# Side-chain swaps in an antibody against an NTF2-related export protein

The site on this NTF2-related export protein from Pezizales mixes aromatic and aliphatic side chains with polar and charged loop residues. An antibody Fv has to cover the hydrophobic surface without leaving polar groups cut off from both water and a partner. All structures and outcomes here are computed, and none is confirmed by experiment.

Target sequence: MANSNGSKESHIRLAAEGAKRFVETYYPALNSDRTALASFYHPAASIVWNGNPIASGEAFAAFFASMPDSHYDVQSYDAQPMQFDVKGSCSFVLIVSGSVKYGELKEQRGFSETFVLKPVEVQPTRYLISTQGFRLVV

Starting Fv: VH: QVQLVQSGAEVKKPGASVKVSCKASGYKILYYQMNWMRQAPGQGLEWMGWIFRMILATKYADKFQGRVTFTLDTSISTAYMELSRLRSDDTAVYYCARRTFGTDSLDYWGQGTLVTVSS VL: DVVMTQSPLSLPVTLGQPASISCRSSQSLLNSKGNDLLHWYLQKPGQSPQLLIYKGSNRASGVPDRFSGSGSGTDFTLKISRVEAEDVGVYYCMQSLGASHTFGQGTKLEIK

Modelled complex:
């Protein structure tokens, strides 16, 4: 029952709300404000980007600063709650699909991206990337 | 610090191929676009294309499409340019140069490789 | 392709005097962020090209402040306030706006 841990439906809504806020801030940062990218990452984040391991959020931000301008278009995403704390926050898995252009190339590329997001504050809850996998889809 | 060191001069006959290497030190070539240029004797610089392995993308100038191939070997930090079906007007100094998207310019250049195509 | 046109192609100058090189593109080099993707290089005799100015007006590391770049859109100028002997060589403008890049013809600067 939901007495001690809240309802399962409310936990699903919480993850969906966290996912929405994350998607609405992360992809614009990739497109236009790359100096903020490192702040999205947990200090121990595990990152694999298009098959290439990247050591940290700081290393990812440095890598992405060297990238051509990006134009990510998120088409869909789904969130699944994982672990909950006593304050009602949870880690969740986020799957994102869409398309991207890199500014020198005319061709749109499909992408698929997975995150594990961990809460770090009570209210408003902030999420950091603990795991990320990104793949350009052929 | 950042250095691009190219392979030595080559003499080739018409119809042959040449493969020029560009060894990078001081940075990881996977993360940066590598450009190739050439300069015929007494002439200006001509852009041939680039390879950007991190996003699986390559661009060749139209003039060289079908004759040039760019590759990387990240395990030895080396970029390669191969030009096939050589003709005498391919005689030139060939350069590699790194692009950074911070400046959008070619900030470090190799020393150049003279390729001479003669009968 | 974007055509880059330099003038003059030959520039004899007296030591200590100013020099000016023009570069014109067949289309605007402003990107969506408002940056001009136009760069200047110097190729000294017997050497590889080296970056002088990037994005129209920014001096590369180690480049003396007597070099300056100006202009926007389609018209760009490289200026040397006082030419020194070490400035001899061929100056190229280059655009990097699209996936394909192009160079100007080059301007040969010589001391007369």
């Amino acid at each position: 029952m939901a007495n001690s841990n809240g309802s399962k439906e409310s936990h699903i809504r919480l993850a969906a709300e966290g996912a929405k806020r994350f998607v609405e801030t992360y992809y614009p940062a990739l497109n236009s404000d790359r100096t903020a990218l490192a702040s999205f990452y947990h200090p121990a984040a595990s990152i694999v980007w298009n098959g290439n391991p990247i050591a940290s959020g700081e290393a990812f931000a440095a890598f992405f600063a060297s990238m051509p301008d990006s134009h990510y278009d998120v088409q869909s995403y789904d969130a699944q709650p994982m672990q909950f704390d006593v304050k009602g926050s949870c880690s969740f898995v986020l799957i994102v699909s869409g398309s991207v252009k890199y500014g020198e190339l005319k061709e749109q590329r499909g992408f698929s991206e997975t995150f594990v997001l961990k809460p770090v504050e009570v209210q408003p809850t902030r999420y950091l990337i603990s795991t990320q996998g990104f793949r350009l889809v052929v | 610090q950042v250095q691009l060191v190219q392979s030595g001069a080559e003499v080739k006959k018409p119809g042959a191929s040449v493969k020029v290497s560009c060894k990078a030190s001081g940075y990881k070539i996977l993360y940066y676009q590598m450009n190739w240029m050439r300069q015929a004797p007494g002439q200006g610089l001509e852009w041939m294309g680039w390879i950007f392995r991190m996003i699986l993308a390559t661009k060749y100038a139209d003039k060289f499409q079908g004759r040039v191939t760019f590759t990387l070997d990240t395990s030895i930090s080396t970029a390669y340019m191969e030009l096939s079906r050589l003709r005498s007007d391919d005689t030139a100094v060939y350069y590699c140069a790194r692009r950074t998207f911070g400046t959008d310019s070619l900030d470090y250049w190799g020393q150049g490789t003279l390729v001479t195509v003669s009968s | 392709d974007v055509v880059m046109t330099q003038s003059p192609l030959s520039l004899p100058v007296t030591l200590g005097q100013p020099a000016s090189i023009s570069c014109r593109s067949s289309q605007s080099l402003l990107n969506s962020k408002g940056n001009d993707l136009l760069h200047w290089y110097l190729q000294k005799p017997g050497q590889s090209p080296q970056l002088l100015i990037y994005k129209g007006s920014n001096r590369a590391s180690g480049v003396p402040d007597r070099f300056s770049g100006s202009g926007s859109g389609t018209d760009f100028t490289l200026k040397i306030s006082r030419v020194e002997a070490e400035d001899v060589g061929v100056y190229y403008c280059m655009q990097s706006l699209g996936a394909s890049h192009t160079f100007g013809q080059g301007t040969k600067l010589e001391i007369k």

Binder residues are marked HC (heavy chain) or LC (light chain), and unmarked residues belong to the target. Numbering is sequential along each chain.

## CDR-H1 and its neighbours

HC Y31W with LC L97E is a predicted gain for binding, and both swaps are carried forward. In CDR-H1, HC Y31 lies against target F63 and forms a backbone hydrogen bond to S66. Tryptophan keeps both interactions and spreads onto A59 and A62, while LC E97 in CDR-L3 only grazes E104. Wider coverage of the helix is a plausible cause, though neither swap is tested alone.

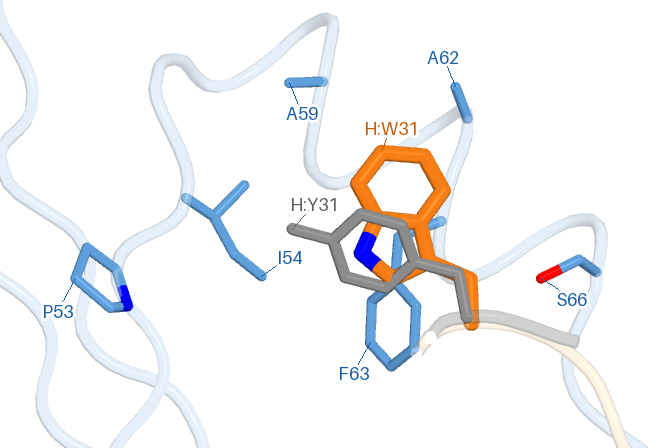
HC Y31W beside target A59, A62, F63 and S66, with the old side chain gray, the new one orange and the target residues blue. Throughout, dashed lines are the polar contacts of just the one model drawn; the text follows the consensus of the predictions, so the two can differ.

Following HC W31F/W50M/L56V, the modelled complex is about as stable as that of the best design so far, which stays in place. The smaller ring of HC F31 retains only F63. In CDR-H2, HC M50 still meets L105 and HC V56 remains peripheral. New packing by HC I55 and HC R99 may offset the lost helix contacts.

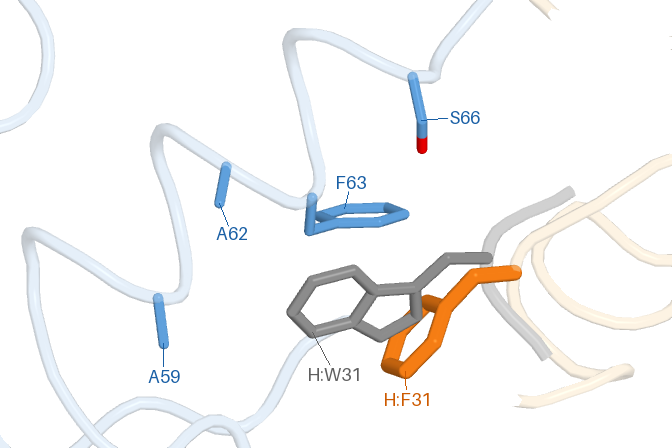
HC W31F beside target A59, A62, F63 and S66.

## CDR-H3 and the light-chain loops

As a result of HC L30I/F101L with LC G98D, predicted affinity decreases sharply, and the mutant is dropped. Beforehand, HC F101 in CDR-H3 covers S66, M67 and P68, HC L30 rests on N52, and LC G98 skims E104. The mutant cannot be placed reliably on the target, so loss of the ring and repulsion from E104 are only possible explanations.

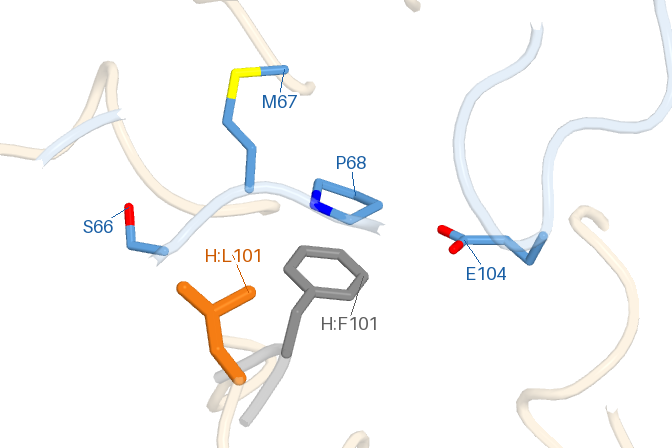
HC F101L with target S66, M67, P68 and E104.

If you make HC D104G with LC S32D/D36E, predicted binding goes up, giving a new best design so far. Neither CDR-L1 position contacts the target steadily, before or after, but HC G104 now brushes target E104. Elsewhere, LC L37 settles against E104, LC E97 gains a backbone hydrogen bond to K106, and HC I55 reaches L136. Removing a carboxylate near E104 may ease the approach to this target loop.

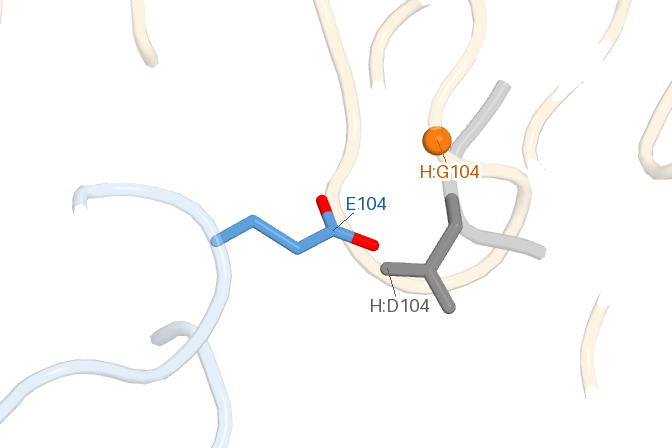
HC D104G near target E104.

HC T58D with LC S96T/G98K is binding-neutral in the prediction and is not kept. HC position 58 stays off the target, and both CDR-L3 positions remain at the fringe of E104, with no salt bridge from the lysine. The contacts just gained by HC I55, LC L37 and LC E97 disappear, so they may not fully explain the preceding gain.

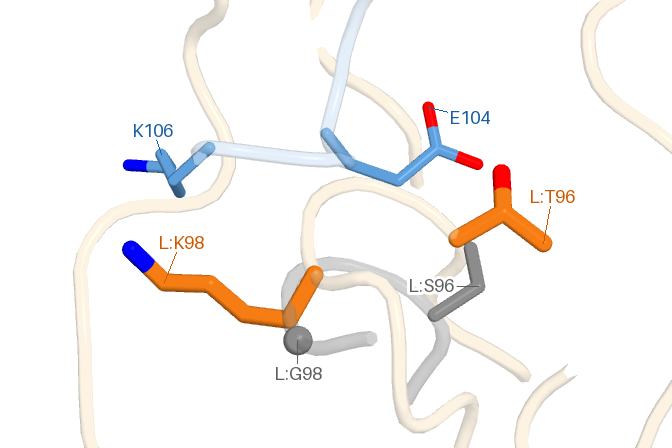
LC S96T/G98K near target E104 and K106.

## Aromatic side chains of the heavy-chain loops

Following HC L30A/F52H with LC S96T, the complex is predicted to be about equally stable, and the swaps are left behind. HC A30 no longer reaches N52. Where HC F52 presses on M67, P68 and L105, histidine only skims M67 and P68. Both positions appear to tolerate reduced packing.

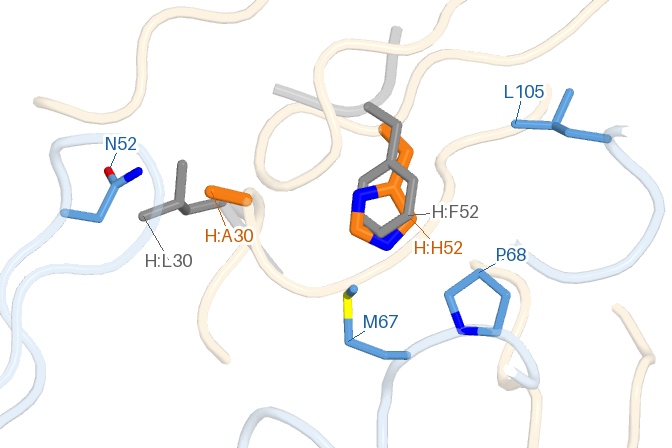
HC L30A/F52H with target N52, M67, P68 and L105.

As a result of HC Y32H/D107E with LC S96T, computed affinity increases, and all three swaps are retained. HC H32 touches S66 more lightly than the tyrosine does, HC position 107 still has no steady contact, and LC T96 grazes E104 just as serine does. These contacts do not explain the gain.

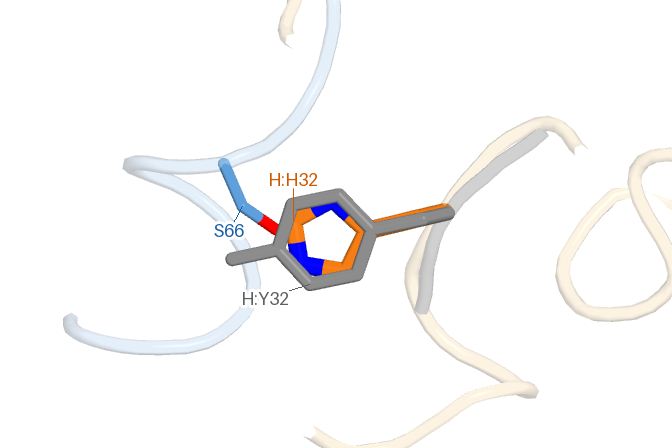
HC Y32H beside target S66.

If you make HC F101L with LC G98A/A99Y, expected binding goes down steeply, and the mutant is discarded. In the best design so far, HC F101 lies on M67 and P68, while the small LC G98 and LC A99 border the loop from E104 to K106. No dependable binding mode emerges for the mutant. Tyrosine could crowd that loop, but the recurrence of HC F101L casts suspicion on losing the ring.

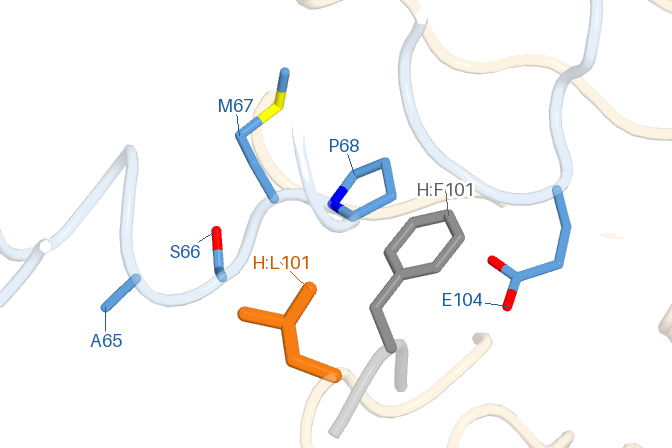
HC F101L overlaid on the earlier design's pose, with target S66, M67, P68 and E104.

## CDR-L3 and the tip of CDR-H2

HC T100N with LC G98Q/H101L is a gain for modelled binding and becomes the best design so far. LC Q98 touches E104 and K106 as lightly as glycine does, and the other two positions still lack steady contacts. However, LC A99 now forms a backbone-to-backbone hydrogen bond with E104 and leans on L105, while HC M54 reaches target I54. The swaps may act indirectly, through loop shape.

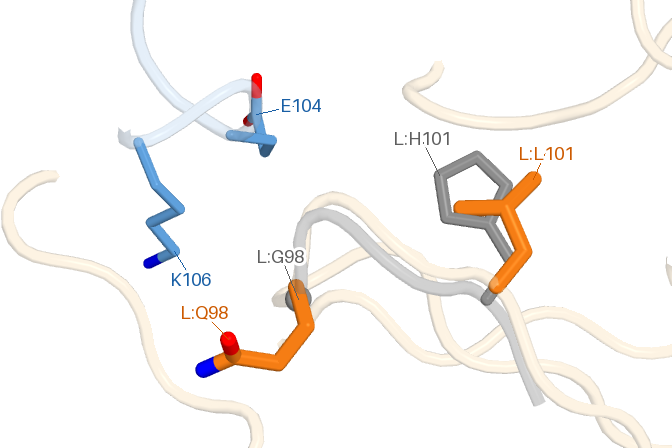
LC G98Q/H101L with target E104 and K106.

Following HC M54F/F101L with LC E97D, the predicted complex is far less stable, and the swaps are rejected. The flexible HC M54 fits among W49, N52, I54 and F63, where a rigid ring might not. LC E97 forms a salt bridge with K106 that the shorter aspartate might miss. The mutant's placement is uncertain, and HC F101L alone could account for the loss.

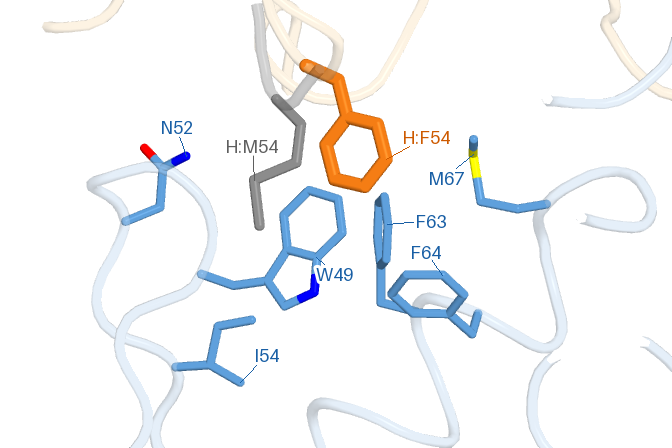
HC M54F among target W49, N52, I54, F63 and M67.

As a result of HC I55E with LC T96L/Q98Y, predicted affinity decreases greatly, so none is kept. HC I55 nestles against W49, M67, Y102 and L136, with a backbone hydrogen bond to R109, whereas the two LC positions make only glancing contacts. Burying a carboxylate in that hydrophobic patch is probably costly, although the mutant yields no trustworthy structure to support this.

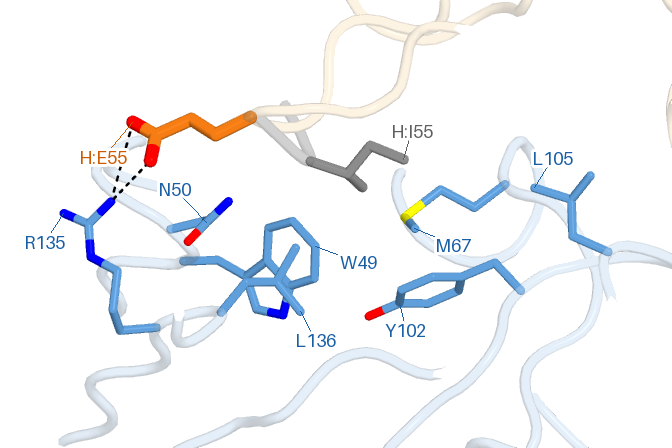
HC I55E among target W49, M67, Y102 and L136.

## Around target P68 and L105

If you make HC F52Y/F101T with LC L37I, predicted binding goes far down, and the design stays as it is. HC T101 keeps M67 and P68 and hydrogen-bonds to the S66 backbone, but gives up L105. HC Y52 trades M67 for P68, LC I37 leaves E104, and HC M54 loses I54. A new salt bridge from HC R99 to E104 apparently cannot make up for the altered packing.

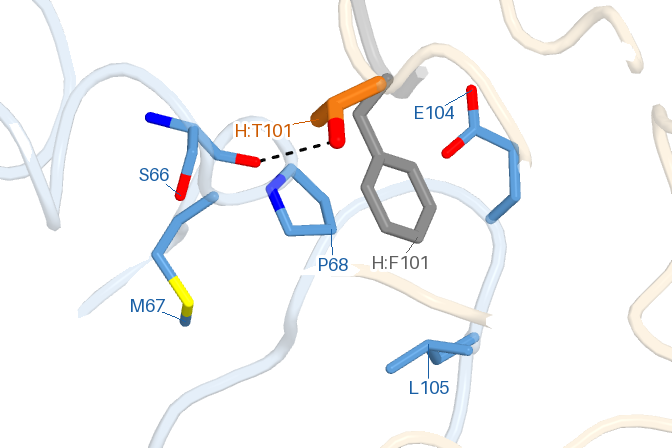
HC F101T with target S66, M67, P68 and L105.

HC W31R/F101Y with LC Q98K is a large predicted loss for binding and is set aside. HC R31 holds F63 but loses A62, and LC K98 puts a positive charge near target K106. HC Y101 keeps M67 and P68 but exchanges L105 for E104, to which it hydrogen-bonds. Packing by HC F52, HC I55 and LC L37 also thins, and no single swap can be blamed.

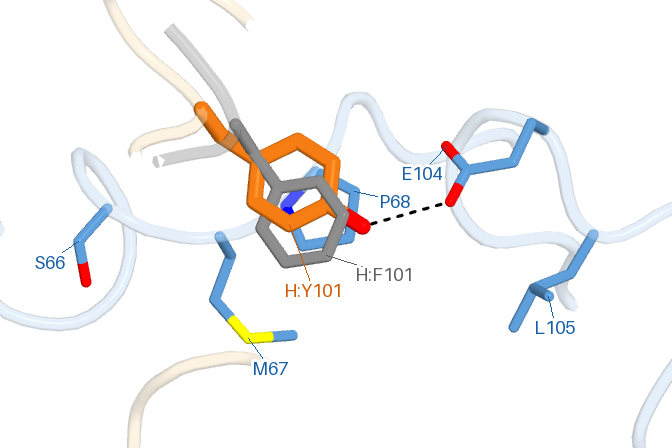
HC F101Y with target M67, P68, E104 and L105.

## The polar rim

Following HC H32Y with LC E97L/A99S, the modelled complex is less stable, and the mutant is not adopted. HC Y32 restores closer contact with S66. LC L97 keeps the backbone hydrogen bond to K106 but cannot form the salt bridge, and LC S99 stays on L105 without the backbone bond to E104. A looser hold on this loop is a likely cause.

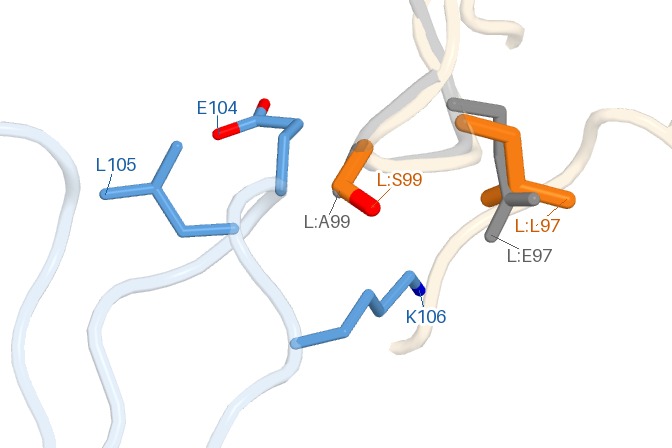
LC E97L/A99S beside target E104, L105 and K106.

As a result of HC L30Q/H32L with LC K33Y, expected affinity decreases sharply, and the swaps are dropped. HC Q30 largely withdraws from N52, HC L32 rests on S66, and HC W31 loses A62. LC Y33 stays against D69 and adds a hydrogen bond to H71. Removing the positive charge beside D69 may matter, but the contacts do not clearly explain so large a loss.

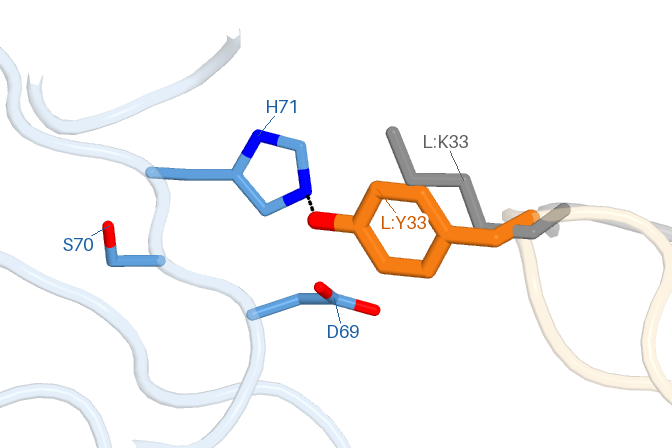
LC K33Y beside target D69, S70 and H71.

## The whole interface

The best design overall is the ninth mutant, predicted to bind far better than the starting Fv and with a confidently modelled interface. It carries HC Y31W/Y32H/T100N/D104G/D107E and LC S32D/D36E/S96T/L97E/G98Q/H101L.

Final Fv: VH: QVQLVQSGAEVKKPGASVKVSCKASGYKILWHQMNWMRQAPGQGLEWMGWIFRMILATKYADKFQGRVTFTLDTSISTAYMELSRLRSDDTAVYYCARRNFGTGSLEYWGQGTLVTVSS VL: DVVMTQSPLSLPVTLGQPASISCRSSQSLLNDKGNELLHWYLQKPGQSPQLLIYKGSNRASGVPDRFSGSGSGTDFTLKISRVEAEDVGVYYCMQTEQASLTFGQGTKLEIK

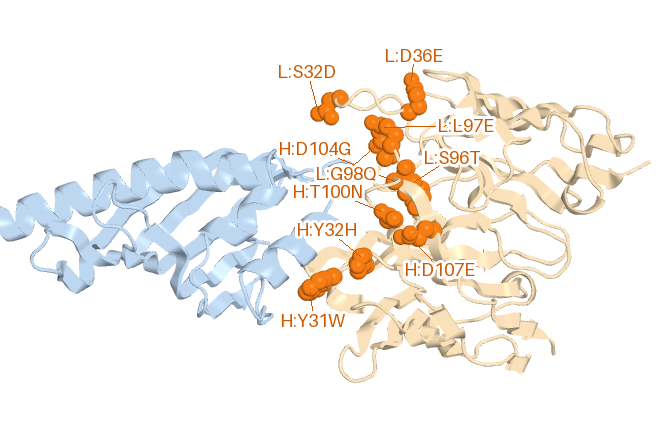
The final complex, with the target pale blue, the binder pale orange and side chains that differ from the start as orange spheres.

The predictions favor a hydrophobic centre supplied by the heavy chain: a broad aromatic at HC 31 against A62 and F63, nonpolar HC M54 and HC I55 around W49, and phenylalanine at HC 101 over M67, P68 and L105. At the rim, they favor an acidic LC E97 paired with K106, a small LC A99 whose backbone meets E104, and possibly a basic LC K33 beside D69. HC positions 50 and 52 appear more permissive.

The predictions argue against replacing HC F101, since every mutant that does so fares far worse. They also disfavor mutants that put a charge at HC 55 or HC 31, and extra polar contacts do not appear to rescue disrupted packing. Because every swap comes in a group, each of these preferences remains an inference.